Nanobody variants against the pyocin activator protein PrtN

Target, PrtN from Hyphomicrobiales (possibly a single domain): MNTNFLLMAQYEGKAIIPLEDVCRDYFSHLTPEKFLRKVMLREIVIPVVRIEASQKCAKGIHLSDLASYLDARVSDARKECAALNR

Starting nanobody (VHH): QVQLVESGGGVVQPGRSLRLSCAASGSVSIIGFMGWYRQAPGKQRELVASIETSSGEANYADSVKGRFTISRDNSKNTMYLQMNSLKPEDTAVYYCYALRPSEYVRDAGDEYNYWGQGTQVTVSS

The predicted pose of the binder on its target:
């Protein structure tokens, strides 16, 4: 299943997803503040977009960047799973 | 800046077909995905189908798989939704949609998505 398609469906066509929503949905172990700290420390590699006024949120994640991040995590998980089941 | 104009909506009986068109103009080279959303009265907007402009890969909501086909004419920058075997449940306003991928910049300031005005599709006997 195409991750961009799933995210477009989930977020109803929003291109820039508010950071609070990204954390709630995909980083539930982190507050937005902790998420941003991990991004600044390069522990989570994903571009953060600063938005003025249009989305009720000053910061967000572009849908395609989130899709790429998730795909990378799935790819890593699949490789680990395959190695464990040889 | 991208502008999207839909056409092809109408009133049809169940089991019939319609073809929606969406003409894109402006800075169309920046579009990475196009698609169709629909919204029925009292319901949330739902994604129906998408197409990736570079690969042509199409994806569909389960509710329309096998009945709807999305396609794109690269030479005309026009996207189509062929809707076959229409059901009353398909009644909605259909919106053309385009997504600009974030290629590099988190602070571009430009719009990242674009919506058409909507075209009504009504399926009733």
């Amino acid at each position: 299943m195409n991750t961009n398609f799933l995210l477009m469906a989930q977020y109803e066509g929003k291109a820039i997803i508010p950071l609070e929503d990204v954390c709630r949905d995909y980083f539930s172990h982190l507050t937005p503040e902790k998420f941003l700290r991990k991004v600044m420390l390069r522990e989570i590699v994903i571009p953060v977009v600063r938005i003025e006024a249009s989305q009720k949120c000053a910061k967000g994640i572009h849908l395609s960047d989130l899709a790429s991040y998730l795909d990378a995590r799935v790819s890593d998980a699949r490789k680990e799973c395959a190695a464990l089941n040889r | 800046q991208v502008q999207l104009v839909e056409s092809g909506g109408g009133v049809v009986q169940p089991g019939r077909s319609l073809r929606l068109s969406c003409a894109a103009s402006g800075s169309v080279s920046i579009i990475g995905f196009m698609g169709w959303y629909r919204q029925a009265p009292g319901k949330q907007r739902e994604l129906v189908a998408s197409i990736e402009t570079s690969s042509g890969e199409a994806n569909y909501a389960d509710s329309v798989k096998g009945r709807f086909t999305i396609s794109r004419d690269n030479s005309k920058n026009t996207m189509y939704l062929q809707m076959n075997s229409l059901k009353p449940e398909d009644t909605a306003v259909y919106y053309c949609y385009a997504l600009r991928p974030s290629e590099y910049v988190r602070d571009a300031g430009d719009e990242y998505n674009y919506w058409g005005q909507g075209t009504q599709v009504t399926v009733s006997s």

The site took in the target's helical residues N4, F5, M8 and A9, the stretch from E12 to I16, and H62 to D65. The nanobody met the helix mainly through F33, L47, S50 and N59, hydrogen-bonded to the backbone of target G13 through Y37, Y97 and N113, and laid CDR3 against target H62. Numbering is sequential along each chain, with no antibody scheme applied.

All structures and binding outcomes here were computed, not measured. Every swap was in the nanobody, and each variant was made from and compared with the baseline, the best design up to that point.

With Y112→Q, predicted binding came out far weaker than for the starting design. This CDR3 tyrosine had rested against target A15, I16 and H62, and the glutamine variant had no reliable placement on the target. A flexible amide was probably a poor substitute for a broad ring on this partly nonpolar patch.

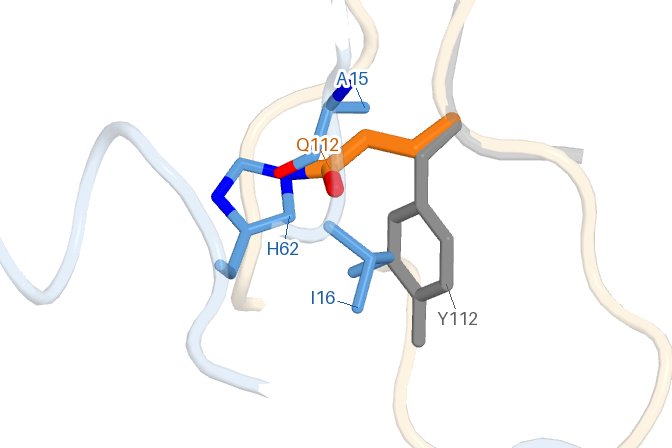
Y112→Q overlaid on the baseline pose by target A15, I16 and H62, with the old side chain gray, the new one orange and target residues blue. Dashes in these pictures mark polar contacts in a single prediction; the text follows the consensus of the predictions, so the two can differ.

Y112→L appeared to impair predicted binding severely, and again no dependable complex emerged. Leucine kept the nonpolar character but was shorter and branched, which suggested that hydrophobicity alone could not replace the ring spanning target A15, I16 and H62.

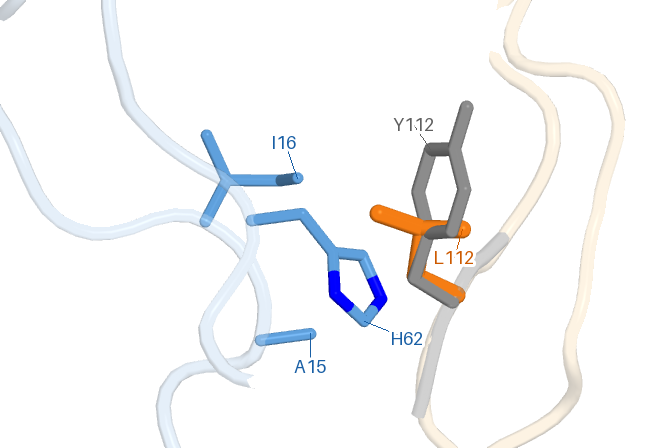
Y112→L overlaid on the baseline pose by target A15, I16 and H62.

Variant L99→Q, modelled against the target, showed a loss in affinity. The CDR3 leucine had touched target M8 and A15, whereas glutamine kept only A15. Nanobody F33 also left M8, and the hydrogen bond from N113 moved from the target backbone at G13 to A15. New contacts from nanobody S50 and A108 did not compensate, so a nonpolar neighbor seemed to suit the methionine better.

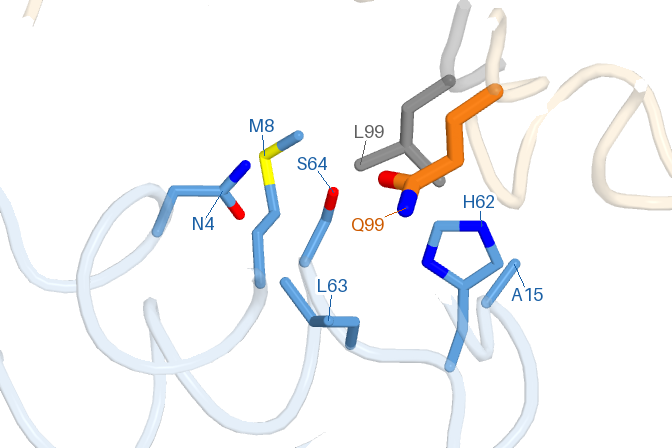
L99→Q with target M8, A15 and H62.

Once Y97→E + L99→Y + N113→I was made, the predicted interaction was badly undermined, leaving no trustworthy pose. These CDR3 swaps removed the side chains at 97 and 113 that had hydrogen-bonded to the backbone of target G13, and put a bulkier ring by target M8 and A15. Any of them could have been responsible.

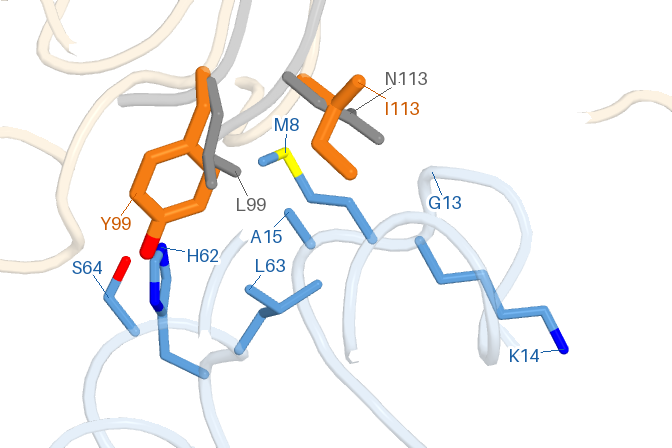
L99→Y and N113→I overlaid on the baseline pose by target M8, G13 and A15.

By prediction, Y97→M was a loss for binding. Tyrosine had lain against target G13 and bonded to its backbone, while methionine, lacking the hydroxyl, merely grazed target M8. Nanobody S50 gained contact with M8, but Y112 lost target H62. Glycine leaves its backbone exposed, which plausibly rewards a flat ring carrying a hydrogen-bonding group.

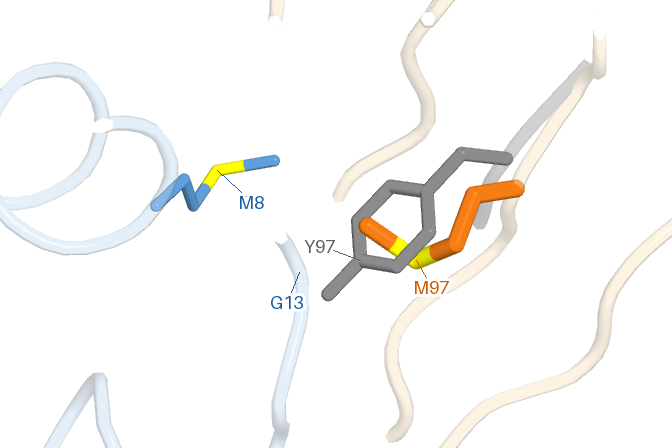
Y97→M with target M8 and G13.

With S102→P, predicted binding came out stronger, and this variant became the baseline. The CDR3 serine had touched target H62 and hydrogen-bonded to D65. Proline gave up that bond but fitted against H62, S64 and D65, and nanobody framework residue R45 gained a hydrogen bond to the backbone of target E12. Broader packing and a stiffer loop may have outweighed the lost bond.

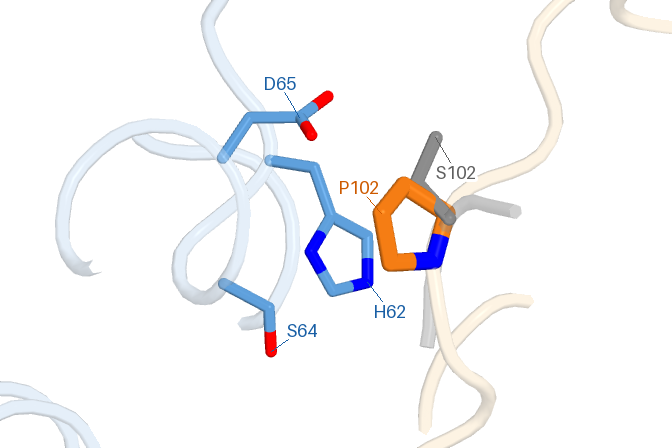
S102→P with target H62, S64 and D65.

L99→R + R106→K + A108→G appeared to damage predicted binding heavily, and the model found no convincing pose. In the baseline's CDR3, L99 had contacted target M8, A15 and H62, R106 had lain on target V49, and A108 had just brushed target A53. A charge beside M8 was a likely problem, though the shorter lysine and flexible glycine could also have contributed.

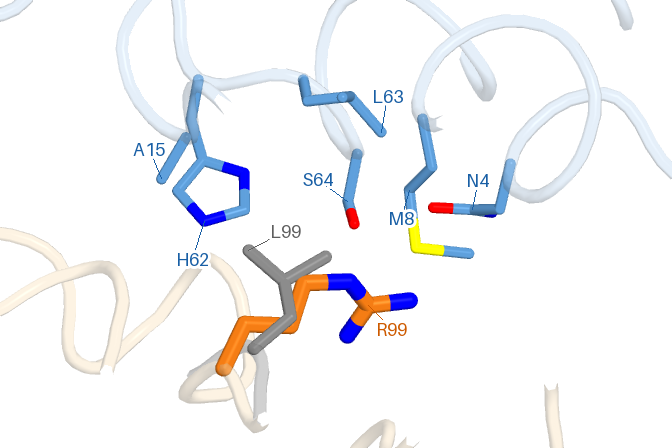
L99→R overlaid on the baseline pose by target M8, A15 and H62.

Variant F33→G, modelled against the target, showed a large loss in affinity and had no reliable binding pose. The CDR1 phenylalanine had covered N4 and M8 on the target helix. Glycine removed that cover entirely and may also have loosened the loop.

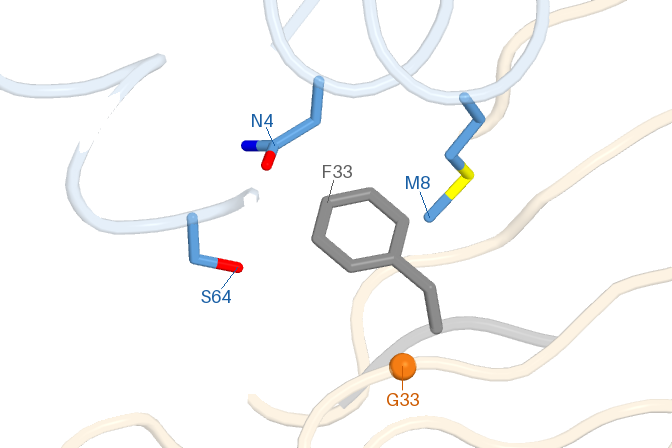
F33→G with target N4, M8 and S64.

Once Y97→I was made, the predicted interaction was greatly weakened. Isoleucine still touched target G13 but could not bond to its backbone. Nanobody W115 lost G13 and R45 lost its bond to target E12, despite new contacts from nanobody S50, L99 and V105. As with methionine, nonpolar bulk did not seem to replace tyrosine's ring and hydroxyl.

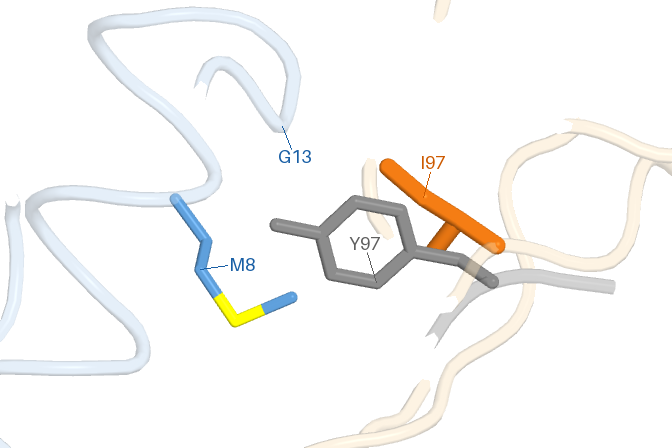
Y97→I with target M8 and G13.

The prediction made S50→Y + P101→E + P102→A a heavy loss for binding. In CDR2, serine had touched only target F5, while tyrosine reached N4, F5 and M8 and hydrogen-bonded to N2. In CDR3, position 101 stayed at the fringe of target H62, alanine at 102 kept H62 but lost S64 and D65, and the bond from nanobody R45 to target E12 disappeared. Removing both prolines may have relaxed the loop, although the tyrosine's extra contacts could equally have reflected crowding.

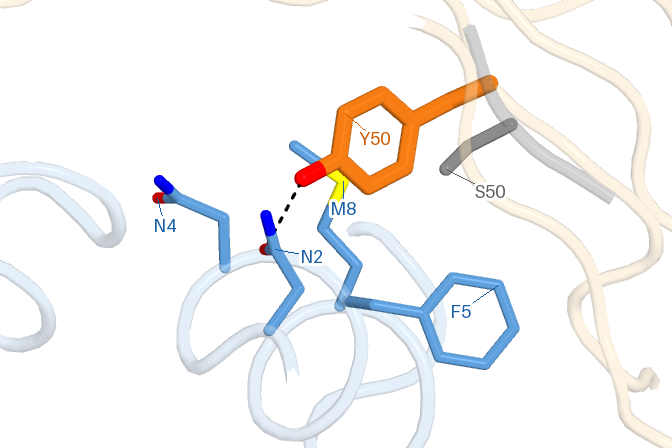
S50→Y with target N2, N4, F5 and M8.

With Y112→R, predicted binding came out weaker than for the baseline. Tyrosine now sat on target I16 and H62, whereas arginine sat on A15 and I16. Nanobody Y97 picked up target M8, but R45 lost its bond to target E12. Arginine's long stem could apparently supply some nonpolar contact without matching the ring's fit beside H62.

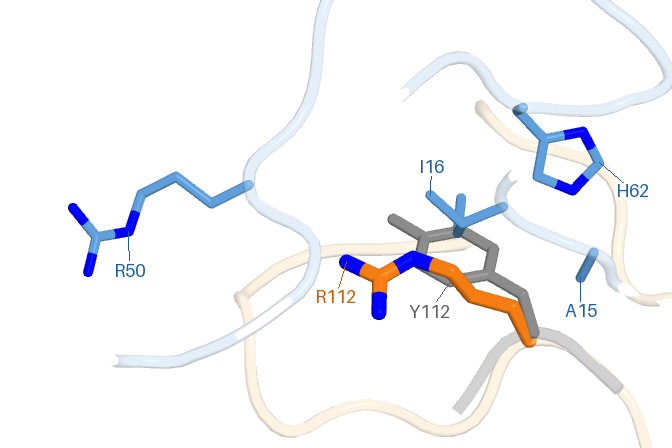
Y112→R with target A15, I16, R50 and H62.

Y112→L, now on the baseline carrying P102, appeared to impair predicted binding. Like arginine, leucine held target I16 and traded H62 for A15. The loss was milder than on the starting design and a pose survived, perhaps because the proline steadied CDR3.

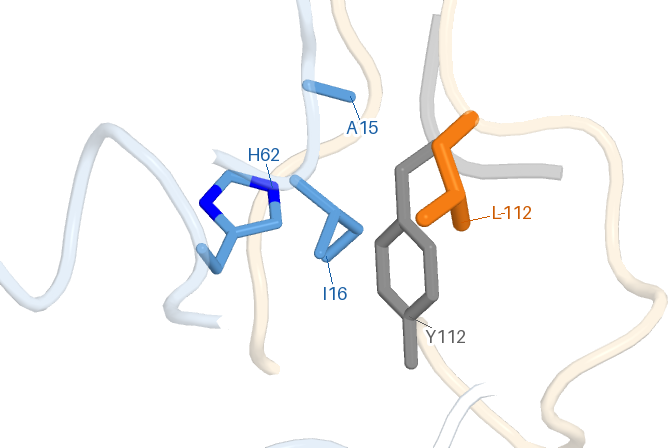
Y112→L with target A15, I16 and H62.

Variant P102→Y, modelled against the target, showed a loss in affinity. Tyrosine kept target H62 but left S64 and D65 for P47 and V49. The larger side chain thus found other surface, which seemingly did not repay the loss of proline's compact fit and backbone restraint.

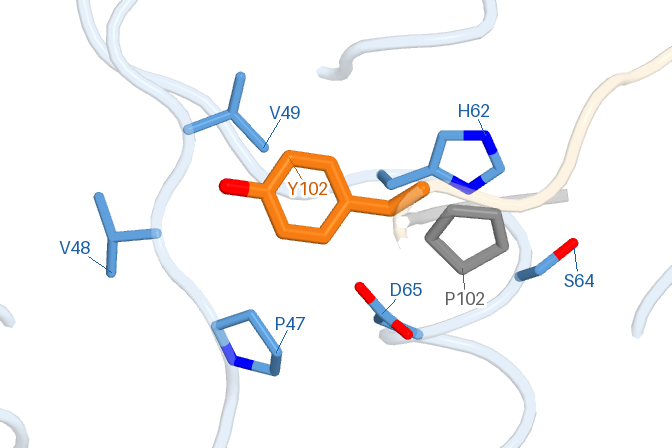
P102→Y with target P47, V49, H62, S64 and D65.

Once S50→V + Y97→R + R100→F was made, the predicted interaction was severely undermined, with no credible pose. Nanobody S50 had touched target F5, Y97 had bonded to the backbone of target G13, and R100 had bonded through its own backbone to target H62. Phenylalanine could in principle keep a backbone bond. Losing Y97 was the natural suspect given the single swaps there, but this variant did not isolate it.

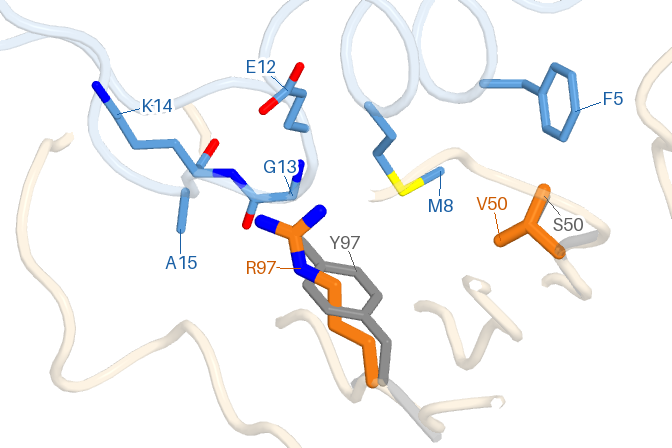
S50→V and Y97→R overlaid on the baseline pose by target F5, M8 and G13.

N59→Y + P102→D + N113→Y was, by prediction, a large loss for binding, and its placement on the target was uncertain. Rings replaced small amides at N59, a CDR2 residue against target N2 and F5, and at N113, which had bonded to target G13. Aspartate at 102 also brought a negative charge toward target D65. Crowding and repulsion were both plausible.

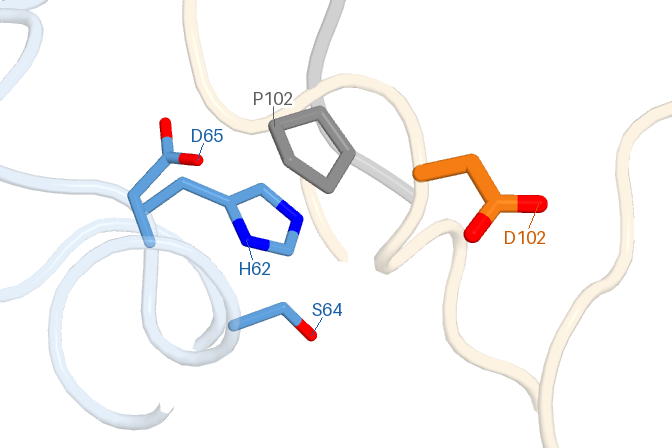
P102→D overlaid on the baseline pose by target H62, S64 and D65.

With Y97→R + R100→Y + N113→F, predicted binding came out far weaker, and no pose could be trusted. The variant replaced both CDR3 side chains that had bonded to the backbone of target G13, along with the residue whose backbone held target H62. Disruption around G13 was a reasonable explanation, though the swaps' effects could not be separated.

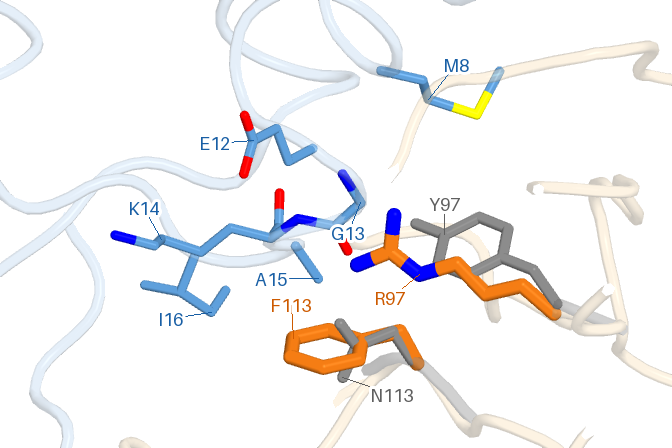
Y97→R and N113→F overlaid on the baseline pose by target M8, G13 and A15.

P101→R + E103→Y + D107→S appeared to improve predicted binding, and all three CDR3 swaps were carried into the new baseline. Position 101 only skimmed target H62 before and after, and 103 and 107 made no lasting target contact in either form. The one addition was nanobody Y97 touching target M8, so contacts explained little. Removing two acids and adding an arginine may have suited the region near target D65 or changed the loop's shape, but no single swap could be credited.

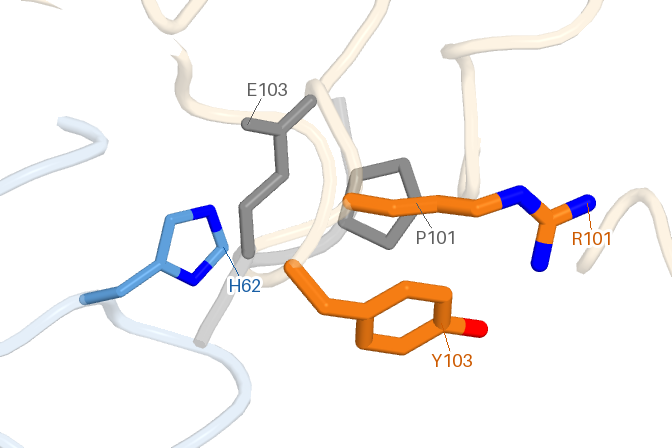
P101→R and E103→Y with target H62.

Variant F33→P + P102→I + Y112→E, modelled against the target, showed a large loss in affinity and no dependable pose. It removed the ring covering target N4 and M8, the proline against target H62, S64 and D65, and the ring on target I16, where it introduced a charge. Each position had already been sensitive to single swaps, so the damage may have been shared.

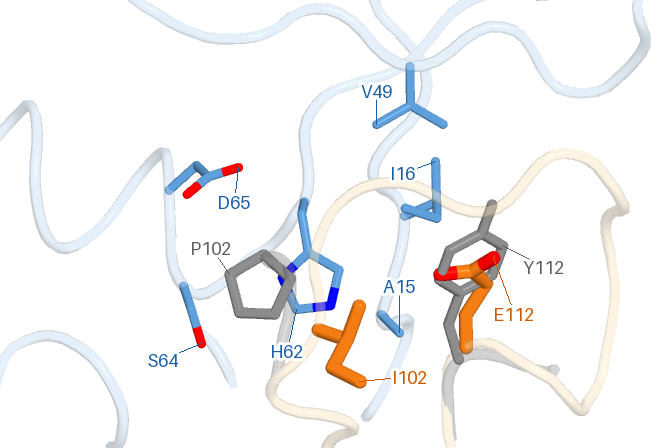
P102→I and Y112→E with target I16, H62, S64 and D65.

Once P102→Y was made on the updated baseline, the predicted interaction was greatly weakened. Tyrosine again reached target P47 and V49, this time keeping H62 and D65 but losing S64. Nanobody N59 gained target N2, while Y97 and L99 both came off target M8. The bulky ring may have shifted CDR3, possibly more easily now that the neighboring P101 was gone.

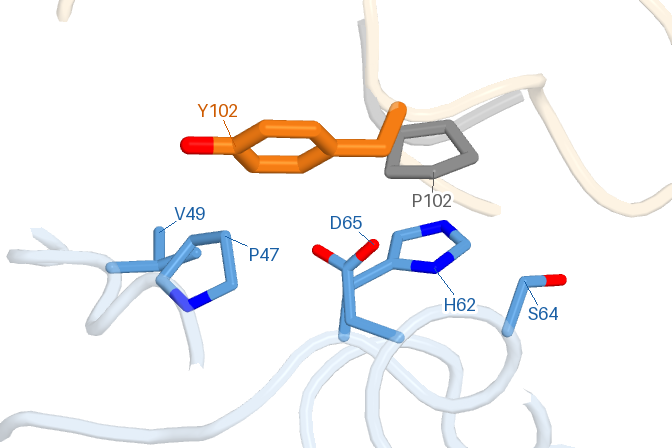
P102→Y with target P47, V49, H62, S64 and D65.

The best design overall carried S102→P together with P101→R + E103→Y + D107→S. It was predicted to bind far better than the starting nanobody, with a confidently modelled interface.

Final nanobody: QVQLVESGGGVVQPGRSLRLSCAASGSVSIIGFMGWYRQAPGKQRELVASIETSSGEANYADSVKGRFTISRDNSKNTMYLQMNSLKPEDTAVYYCYALRRPYYVRSAGDEYNYWGQGTQVTVSS

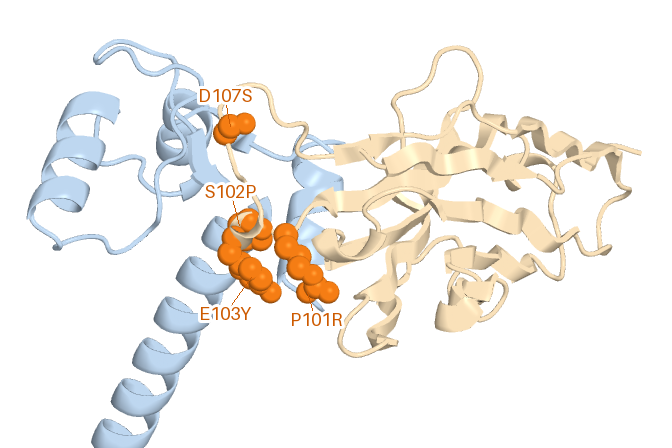
The whole final complex, with the target pale blue, the nanobody pale orange and side chains that differ from the start as orange spheres.

The predictions favored a binder that covered target M8 with nonpolar side chains and hydrogen-bonded to the exposed backbone at target G13. On the nanobody, that meant an aromatic ring at 33, leucine at 99, and tyrosine at 97, where both ring and hydroxyl seemed useful. Tyrosine was also preferred at 112, against target I16. Framework Y37, L47 and W115, with S50, N59, N113 and the backbone of R100, completed the interface, though none was tested alone.

Beside target H62, S64 and D65, the predictions favored a compact, rigid proline at 102, and a less acidic CDR3 around it fared better as a set of swaps. They disfavored stripping the ring from 33, a polar side chain at 99, purely nonpolar replacements at 97, glutamine, leucine or arginine at 112, and a bulky ring at 102. Reaching additional target residues did not by itself improve predicted binding, and the gains came with the contacts to M8 and G13 left intact.